The target is a DUF3194 domain-containing protein from the TACK group: MTKDTFTDKLIEELCVLAEKTIRSYIFSKFSISDILYFNITVDAHLLDDGQLTFDVNVELTLHPKFSQNDVEAVINEAVEKCFKELDKRMSNVEFM

The starting binder is a nanobody, numbered sequentially along its chain: EVQLVESGGGLVQAGGSLRLSCVASGIIISEHHMAWYRQPPGNERDWVATIKNGIVMHADSVKGRFTVSRDNAKNTLYLQMNSLEPEDTATYYCWDSDNLIWGQGTLVTVSS

Folding the sequences together gives this model.
């Protein structure tokens, strides 16, 4: 990947995809009534060497019947799924 | 056989820096979704960062302090850790997400 591959529009689309993927995964694992608080922030930075970096923060509070380990596990799963979706989207860019 | 071997952990004072290495064999590291996780004492493994091709994703807790890179000629993944805090104390693991293979881990202890 080079710096010329990452336009502002593409970067915005990747941030939206990351946020949507993480949110969709978490809400697929728990009912709305069990999710007491959810917030996600995705910041993207294009480095001088052409590397695109995402800084991801996920804040999740579940109903007290769930443990903190349950929270951490679902966040880890969502992030892993997110990254694979980003990579999949980037494969389509080179086709375009 | 796929193997991941971490090194570079140790004891460092708060504010210090460490560079962790993960040497891979049995794969070409640049072709895989590679990640760093950490396991604080008594806790589950937490995601730190993921890299493939020109894309890196960091947990916000390490934003601006940790940098993931790789040296394809050495088939090695790096984690440069700066401005270390006691909360960064953990065993750090290299992870190949495509093969679902963990390294053995390297212990980082940050003293106040």
């Amino acid at each position: 990947m080079t710096k010329d591959t990452f336009t502002d529009k593409l970067i915005e689309e990747l941030c939206v995809l990351a946020e949507k993927t993480i949110r969709s995964y978490i809400f697929s694992k728990f009912s709305i009534s069990d999710i007491l608080y959810f917030n996600i922030t995705v910041d993207a930075h294009l480095l001088d060497d052409g590397q695109l970096t995402f800084d991801v923060n996920v804040e999740l509070t579940l109903h007290p019947k769930f443990s903190q380990n349950d929270v951490e596990a679902v966040i880890n799963e969502a992030v892993e799924k997110c990254f694979k979706e980003l990579d999949k989207r980037m494969s389509n860019v080179e086709f375009m | 056989e796929v193997q991941l071997v971490e090194s570079g952990g140790g004891l460092v004072q708060a504010g210090g820096s460490l560079r962790l290495s993960c040497v891979a064999s049995g794969i070409i590291i640049s072709e895989h979704h590679m990640a760093w996780y950490r396991q604080p004492p008594g806790n589950e493994r937490d995601w730190v960062a993921t890299i493939k091709n020109g894309i890196v994703m960091h947990a916000d807790s390490v934003k601006g302090r940790f940098t993931v890179s790789r040296d394809n000629a050495k088939n090695t993944l790096y984690l440069q850790m700066n401005s270390l805090e006691p909360e960064d104390t953990a065993t750090y693991y290299c992870w190949d997400s495509d093969n679902l293979i963990w390294g053995q881990g390297t212990l980082v202890t940050v003293s106040s």

All structures and changes in binding described here are computed predictions, not measurements.

## Variant 1: I55L

Ile55, in the binder's CDR2, rests against target Phe54, Phe83 and Met90. The substitution I55L moves its branch point one carbon away from the backbone.

Owing to I55L, the modelled complex strengthens greatly. Leucine keeps both phenylalanines and trades Met90 for target Leu52, Leu86 and Asp87, while binder His58 loses touch with target Thr53. Since the two side chains are isomers, the gain probably comes from a better fit of shape to this largely nonpolar patch. This variant becomes the parent, the design on which further substitutions are made and judged.

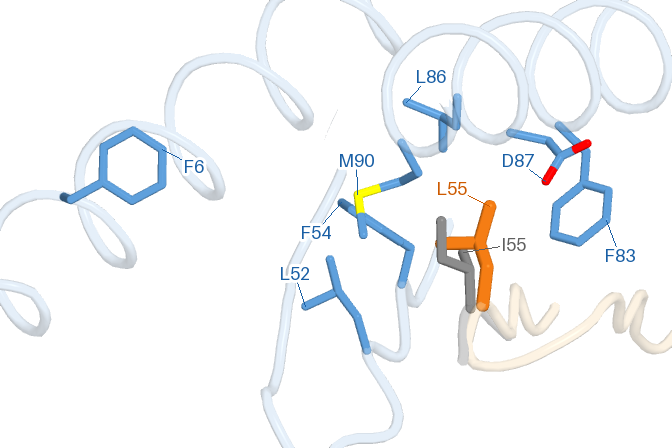
I55L beside target Leu52, Phe54, Phe83, Leu86 and Met90, with the old side chain gray, the new one orange and target residues blue. Here and below, any dashes link polar atoms that lie close in one sampled model; the description keeps to bonds found in a majority of the models.

## Variant 2: G54L

The neighboring CDR2 residue, Gly54, makes a backbone hydrogen bond to target Leu52. G54L gives it a nonpolar side chain.

The change seems to help predicted binding, and it is carried forward. Leu54 keeps the hydrogen bond and reaches target Met1 and Phe6, while binder Leu55 exchanges target Phe54 for Phe6 and Met90. Added buried surface may contribute, and replacing a flexible glycine may also steady the backbone where it pairs with the target's strand.

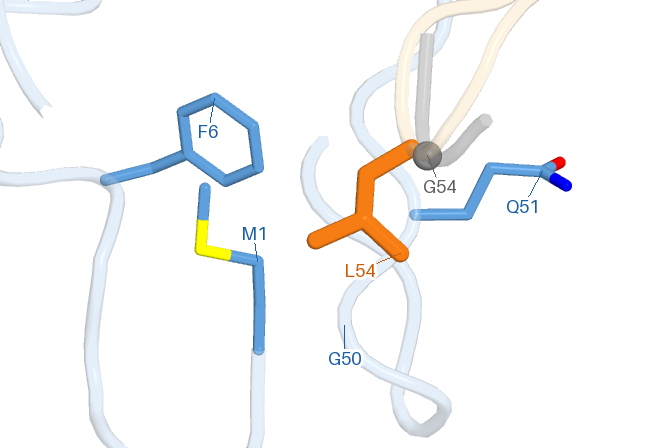
G54L with target Met1, Phe6, Gly50 and Gln51.

## Variant 3: D98Y

In the parent, Asp98 of CDR3 forms a salt bridge with target Lys84. D98Y replaces its carboxylate with a neutral aromatic ring.

The computed effect on binding is strongly unfavorable, and the parent stands. Tyr98 finds no steady partner, and other contacts lapse, including those of binder Trp95 with target Glu80 and binder Tyr37 with target Asn76. The charge pair probably helps to hold CDR3 against the target's helix.

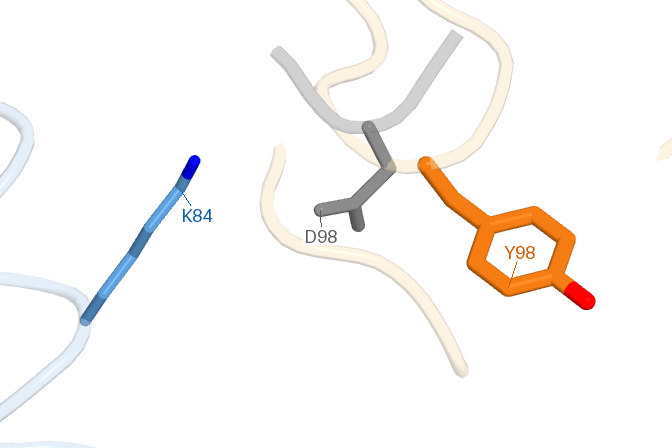
D98Y with target Lys84.

## Variant 4: W95N

Trp95, also in CDR3, donates a hydrogen bond to target Glu80. W95N puts a much smaller donor in its place.

This variant is predicted to bind far more loosely than the parent. Asn95 makes no lasting contact with the target, and the binder's framework suffers too, as Tyr37 leaves target Asn76 and Trp47 leaves target Val56. Asparagine is probably too short to reach the glutamate, and it lacks the bulk with which the indole may support its neighbors.

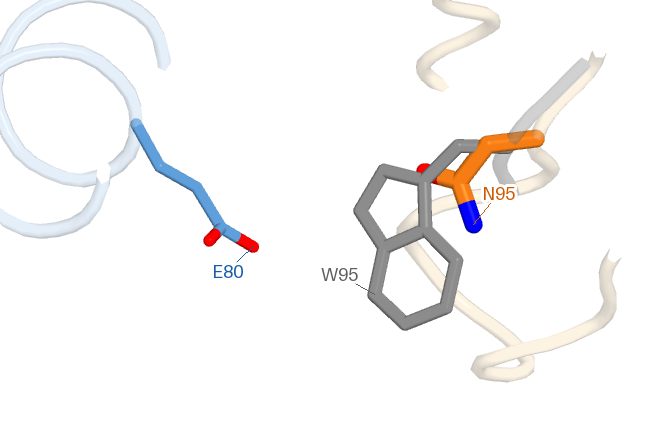
W95N with target Glu80.

## Variant 5: H33Y

His33 of CDR1 lies against target Phe83, Lys84 and Asp87, with a hydrogen bond to the aspartate. H33Y introduces a longer polar aromatic residue.

With H33Y, the predicted complex weakens sharply. Tyr33 makes the same contacts, so these alone do not explain the result. Farther away, binder Tyr37 and Arg45 both lose target Asn76, and binder Leu55 loses target Phe6, which suggests that making room for tyrosine shifts the binder on the helix.

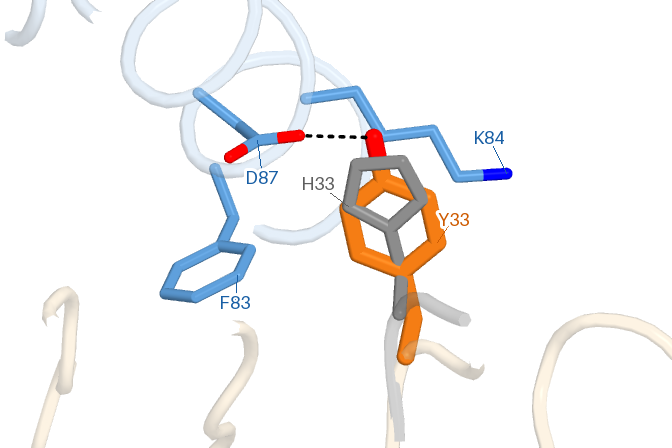
H33Y with target Phe83, Lys84 and Asp87.

## Variant 6: L54F

Binder Leu54 touches target Met1 and Phe6 and bonds through its backbone to target Leu52. L54F makes the side chain aromatic.

The change seems to do little to predicted binding, so leucine stays. The backbone bond persists, and the ring settles against target Leu52 and Met90 instead. One set of nonpolar contacts can apparently stand in for another here.

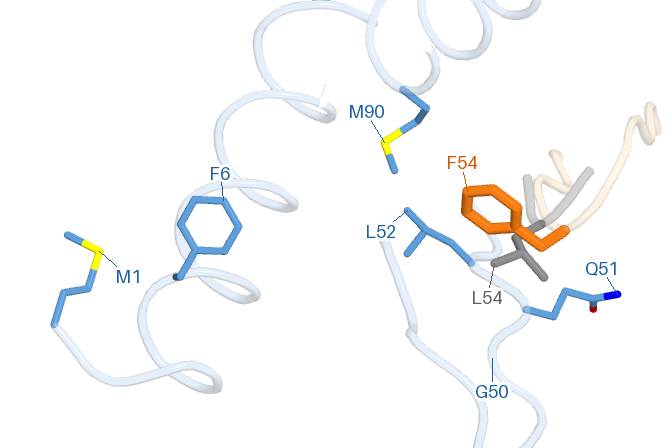
L54F with target Met1, Phe6, Leu52 and Met90.

## Variant 7: L54M

L54M replaces the same leucine, next to target Met1 and Phe6, with a flexible, unbranched chain.

The expected effect on binding is essentially neutral, and the parent is retained. Methionine lies against target Gln51 and preserves the backbone bond to Leu52. Three residues thus fare alike with different partners, suggesting that having a substantial side chain in place of glycine matters more than what it touches.

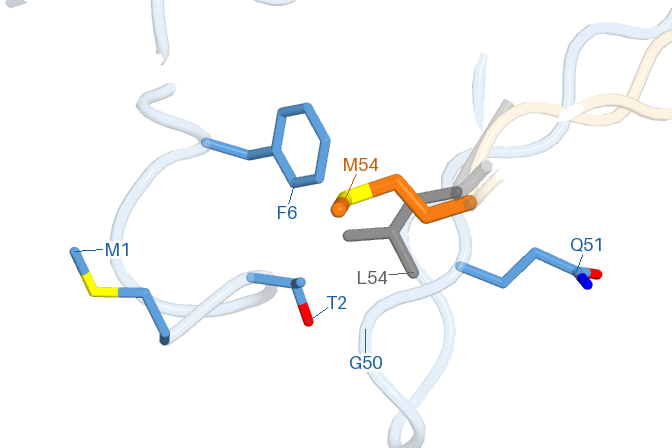
L54M with target Met1, Thr2, Phe6, Gly50 and Gln51.

## Variant 8: S97Y

Ser97 of CDR3 sits against target Glu80 and hydrogen-bonds to it, with a further backbone hydrogen bond to target Lys84. S97Y moves the hydroxyl to the end of a large ring.

The variant is modelled as binding much more loosely. Tyr97 still touches Glu80, but both hydrogen bonds disappear, and binder His33 parts from target Asp87. A small residue is probably needed for the loop to approach the helix closely.

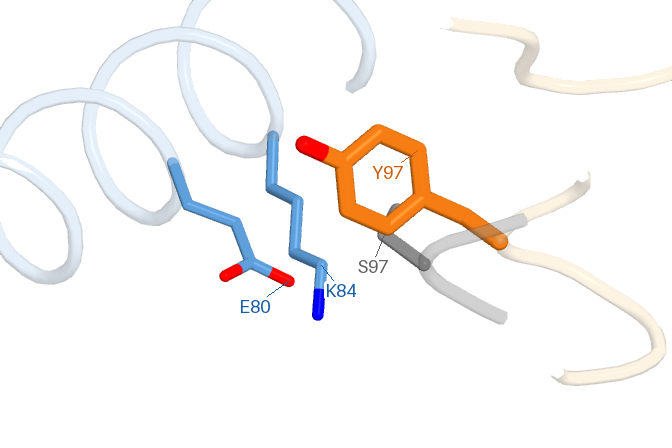
S97Y with target Glu80 and Lys84.

## Variant 9: V56A

Binder Val56, in CDR2, touches target Gln51 and Thr53 and pairs its backbone with target Leu52 and Phe54. V56A removes two methyl groups.

After V56A, the computed complex holds about as well as before, and the parent keeps valine. Alanine loses Thr53 but retains Gln51 and both backbone bonds, while binder Asn53 gains a hydrogen bond to target Asp87. This position appears to work mainly through its backbone.

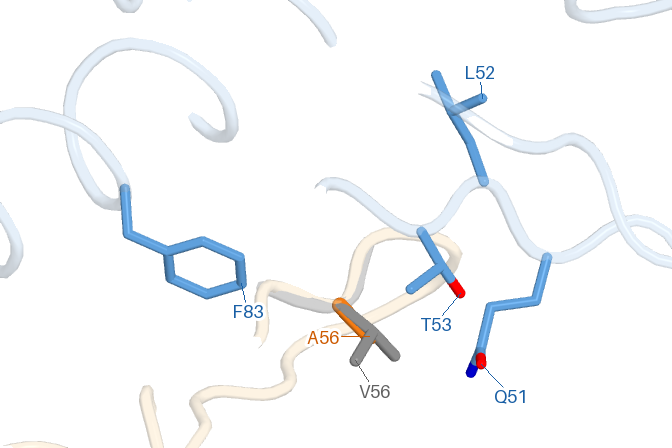
V56A with target Gln51, Leu52, Thr53 and Phe83.

## Variant 10: A59S

Ala59 of CDR2 only grazes target Val56. A59S adds a hydroxyl group.

The change seems to make no real difference to predicted affinity and is not carried forward. Serine makes the same marginal contact, presumably leaving the hydroxyl little to gain or disturb.

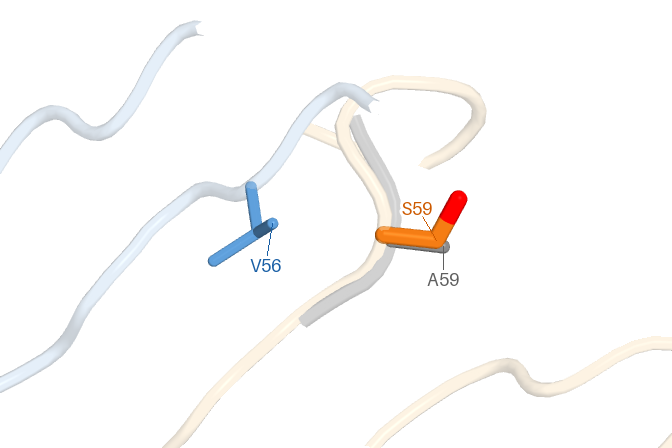
A59S with target Val56.

## Variant 11: K52R

Lys52 of CDR2 lies along target Phe83 and Asp87 and forms a salt bridge with the latter. K52R presents the same charge on a broader group.

The predicted effect on binding is unfavorable. Arginine reproduces the lysine's contacts, salt bridge included, but binder Ser97 loses its hydrogen bond to target Glu80. The cause is not evident locally, although the larger group may displace the binder enough to disturb CDR3.

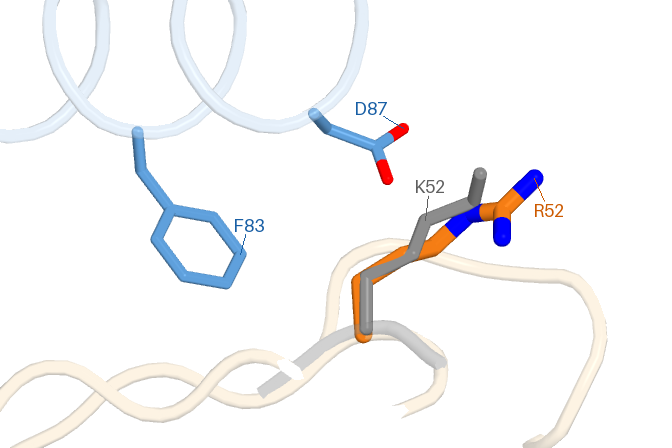
K52R with target Phe83 and Asp87.

## Variant 12: M57F

Met57 of CDR2 reaches between the target's strand and helix, touching Phe54 and Val56 on the former and Val79, Cys82 and Phe83 on the latter. M57F places an aromatic ring among them.

This variant is expected to bind far less tightly than the parent. The ring keeps most of these partners, exchanging target Val79 for Leu86, so lost contact hardly accounts for the size of the effect. A flexible methionine may follow the pocket's contours in a way that a rigid ring cannot.

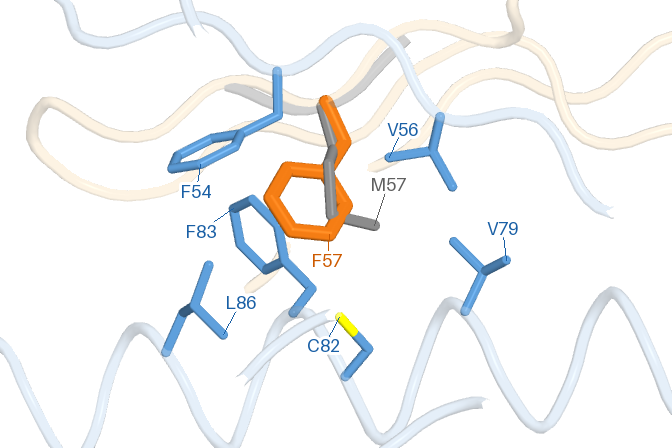
M57F with target Phe54, Val56, Val79, Cys82, Phe83 and Leu86.

## Variant 13: S97E

S97E puts a longer, acidic residue in place of binder Ser97, the hydrogen-bonding partner of target Glu80 and Lys84.

Owing to S97E, the modelled complex weakens greatly. The variant cannot be placed reliably on the target, so its contacts are unknown. Repulsion from Glu80 is a plausible cause, together with the crowding suspected for tyrosine at this position.

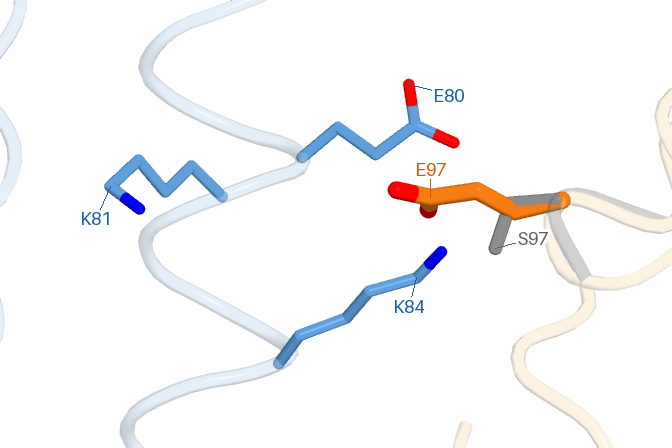
S97E laid onto the parent's pose, with target Glu80, Lys81 and Lys84.

## Variant 14: H58Y

In the parent, His58 of CDR2 engages the target through backbone hydrogen bonds to Phe54 and Val56. H58Y enlarges its ring.

The change appears to improve predicted binding, and this variant becomes the parent. Tyr58 keeps both bonds and lies against target Thr53, probably reinforcing the strand pairing by covering more surface. The gain comes despite the loss of a salt bridge between binder Lys63 and target Asp43 and of the contact between binder Leu55 and target Asp87.

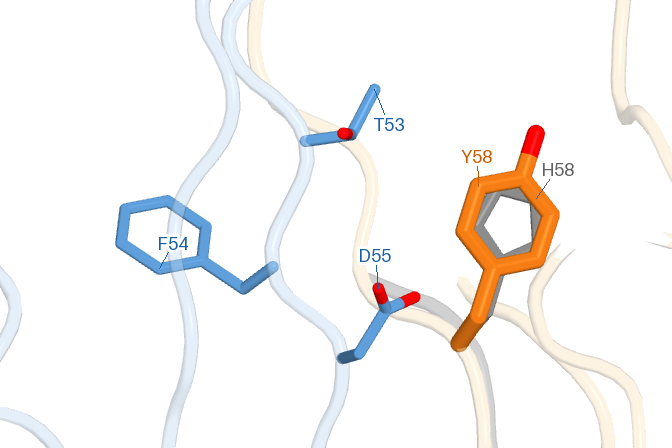
H58Y with target Thr53, Phe54 and Asp55.

## Variant 15: D98Q

Binder Asp98 still pairs with target Lys84 in the new parent. D98Q keeps the position polar but removes its charge.

The computed effect on binding is strongly unfavorable. Gln98 has no stable target contact, and the adjacent Ser97 loses its hold on target Glu80 and Lys84. That two quite different neutral residues fare so poorly points to the aspartate's charge, perhaps along with its short reach.

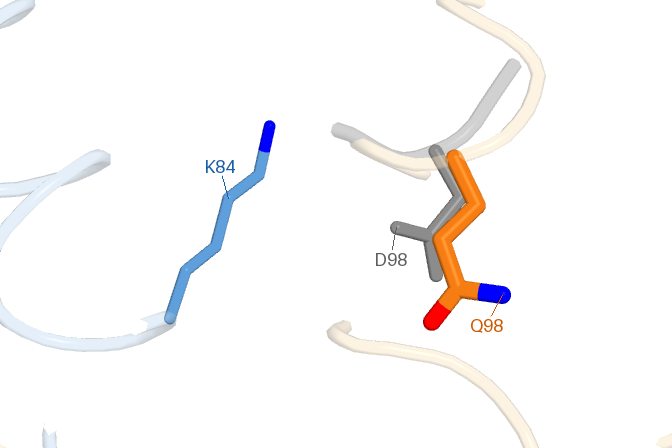
D98Q with target Lys84.

## Variant 16: K52H

Binder Lys52 touches target Phe83 and makes its salt bridge with Asp87. K52H substitutes a shorter, mostly uncharged side chain.

The variant is predicted to bind more loosely than the parent. Histidine touches both residues but offers Asp87 a hydrogen bond in place of the salt bridge, and binder His33 and Ser97 change their contacts around target Lys84. Taken with the arginine result, this suggests that the site suits both the charge and the slender shape of lysine.

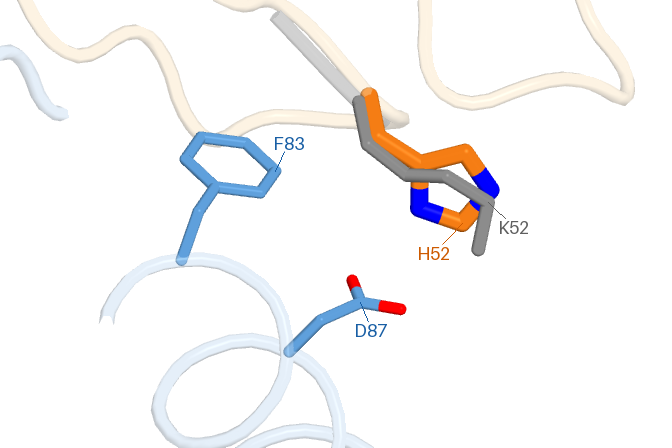
K52H with target Phe83 and Asp87.

## The resulting design

The best design is variant 14, which carries I55L, G54L and H58Y and is predicted to bind far better than the starting nanobody.

Its sequence is: EVQLVESGGGLVQAGGSLRLSCVASGIIISEHHMAWYRQPPGNERDWVATIKNLLVMYADSVKGRFTVSRDNAKNTLYLQMNSLEPEDTATYYCWDSDNLIWGQGTLVTVSS

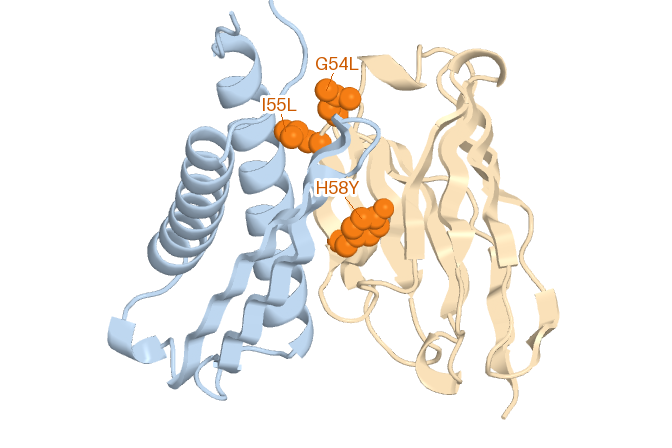
The whole final complex, with the target pale blue, the binder pale orange and the side chains changed by G54L, I55L and H58Y as orange spheres.

The predictions favor a binder whose CDR2 pairs with the target's strand from Leu52 to Val56 and fills the adjoining nonpolar surface with side chains of matching shape. On the binder, this means leucine over isoleucine at 55, methionine over phenylalanine at 57, and tyrosine over histidine at 58. Position 54 does better with leucine than with glycine, and accepts phenylalanine or methionine about equally. Alanine at 56 and serine at 59 are tolerated.

Along the target's helix, the predictions favor closely fitted polar partners: binder Trp95 and Ser97 for target Glu80, binder Asp98 for target Lys84, and binder His33 and Lys52 for target Asp87. They argue against enlarging the residues at 33 or 97, shrinking the one at 95, neutralizing the charge at 98, or replacing the lysine at 52, even with arginine.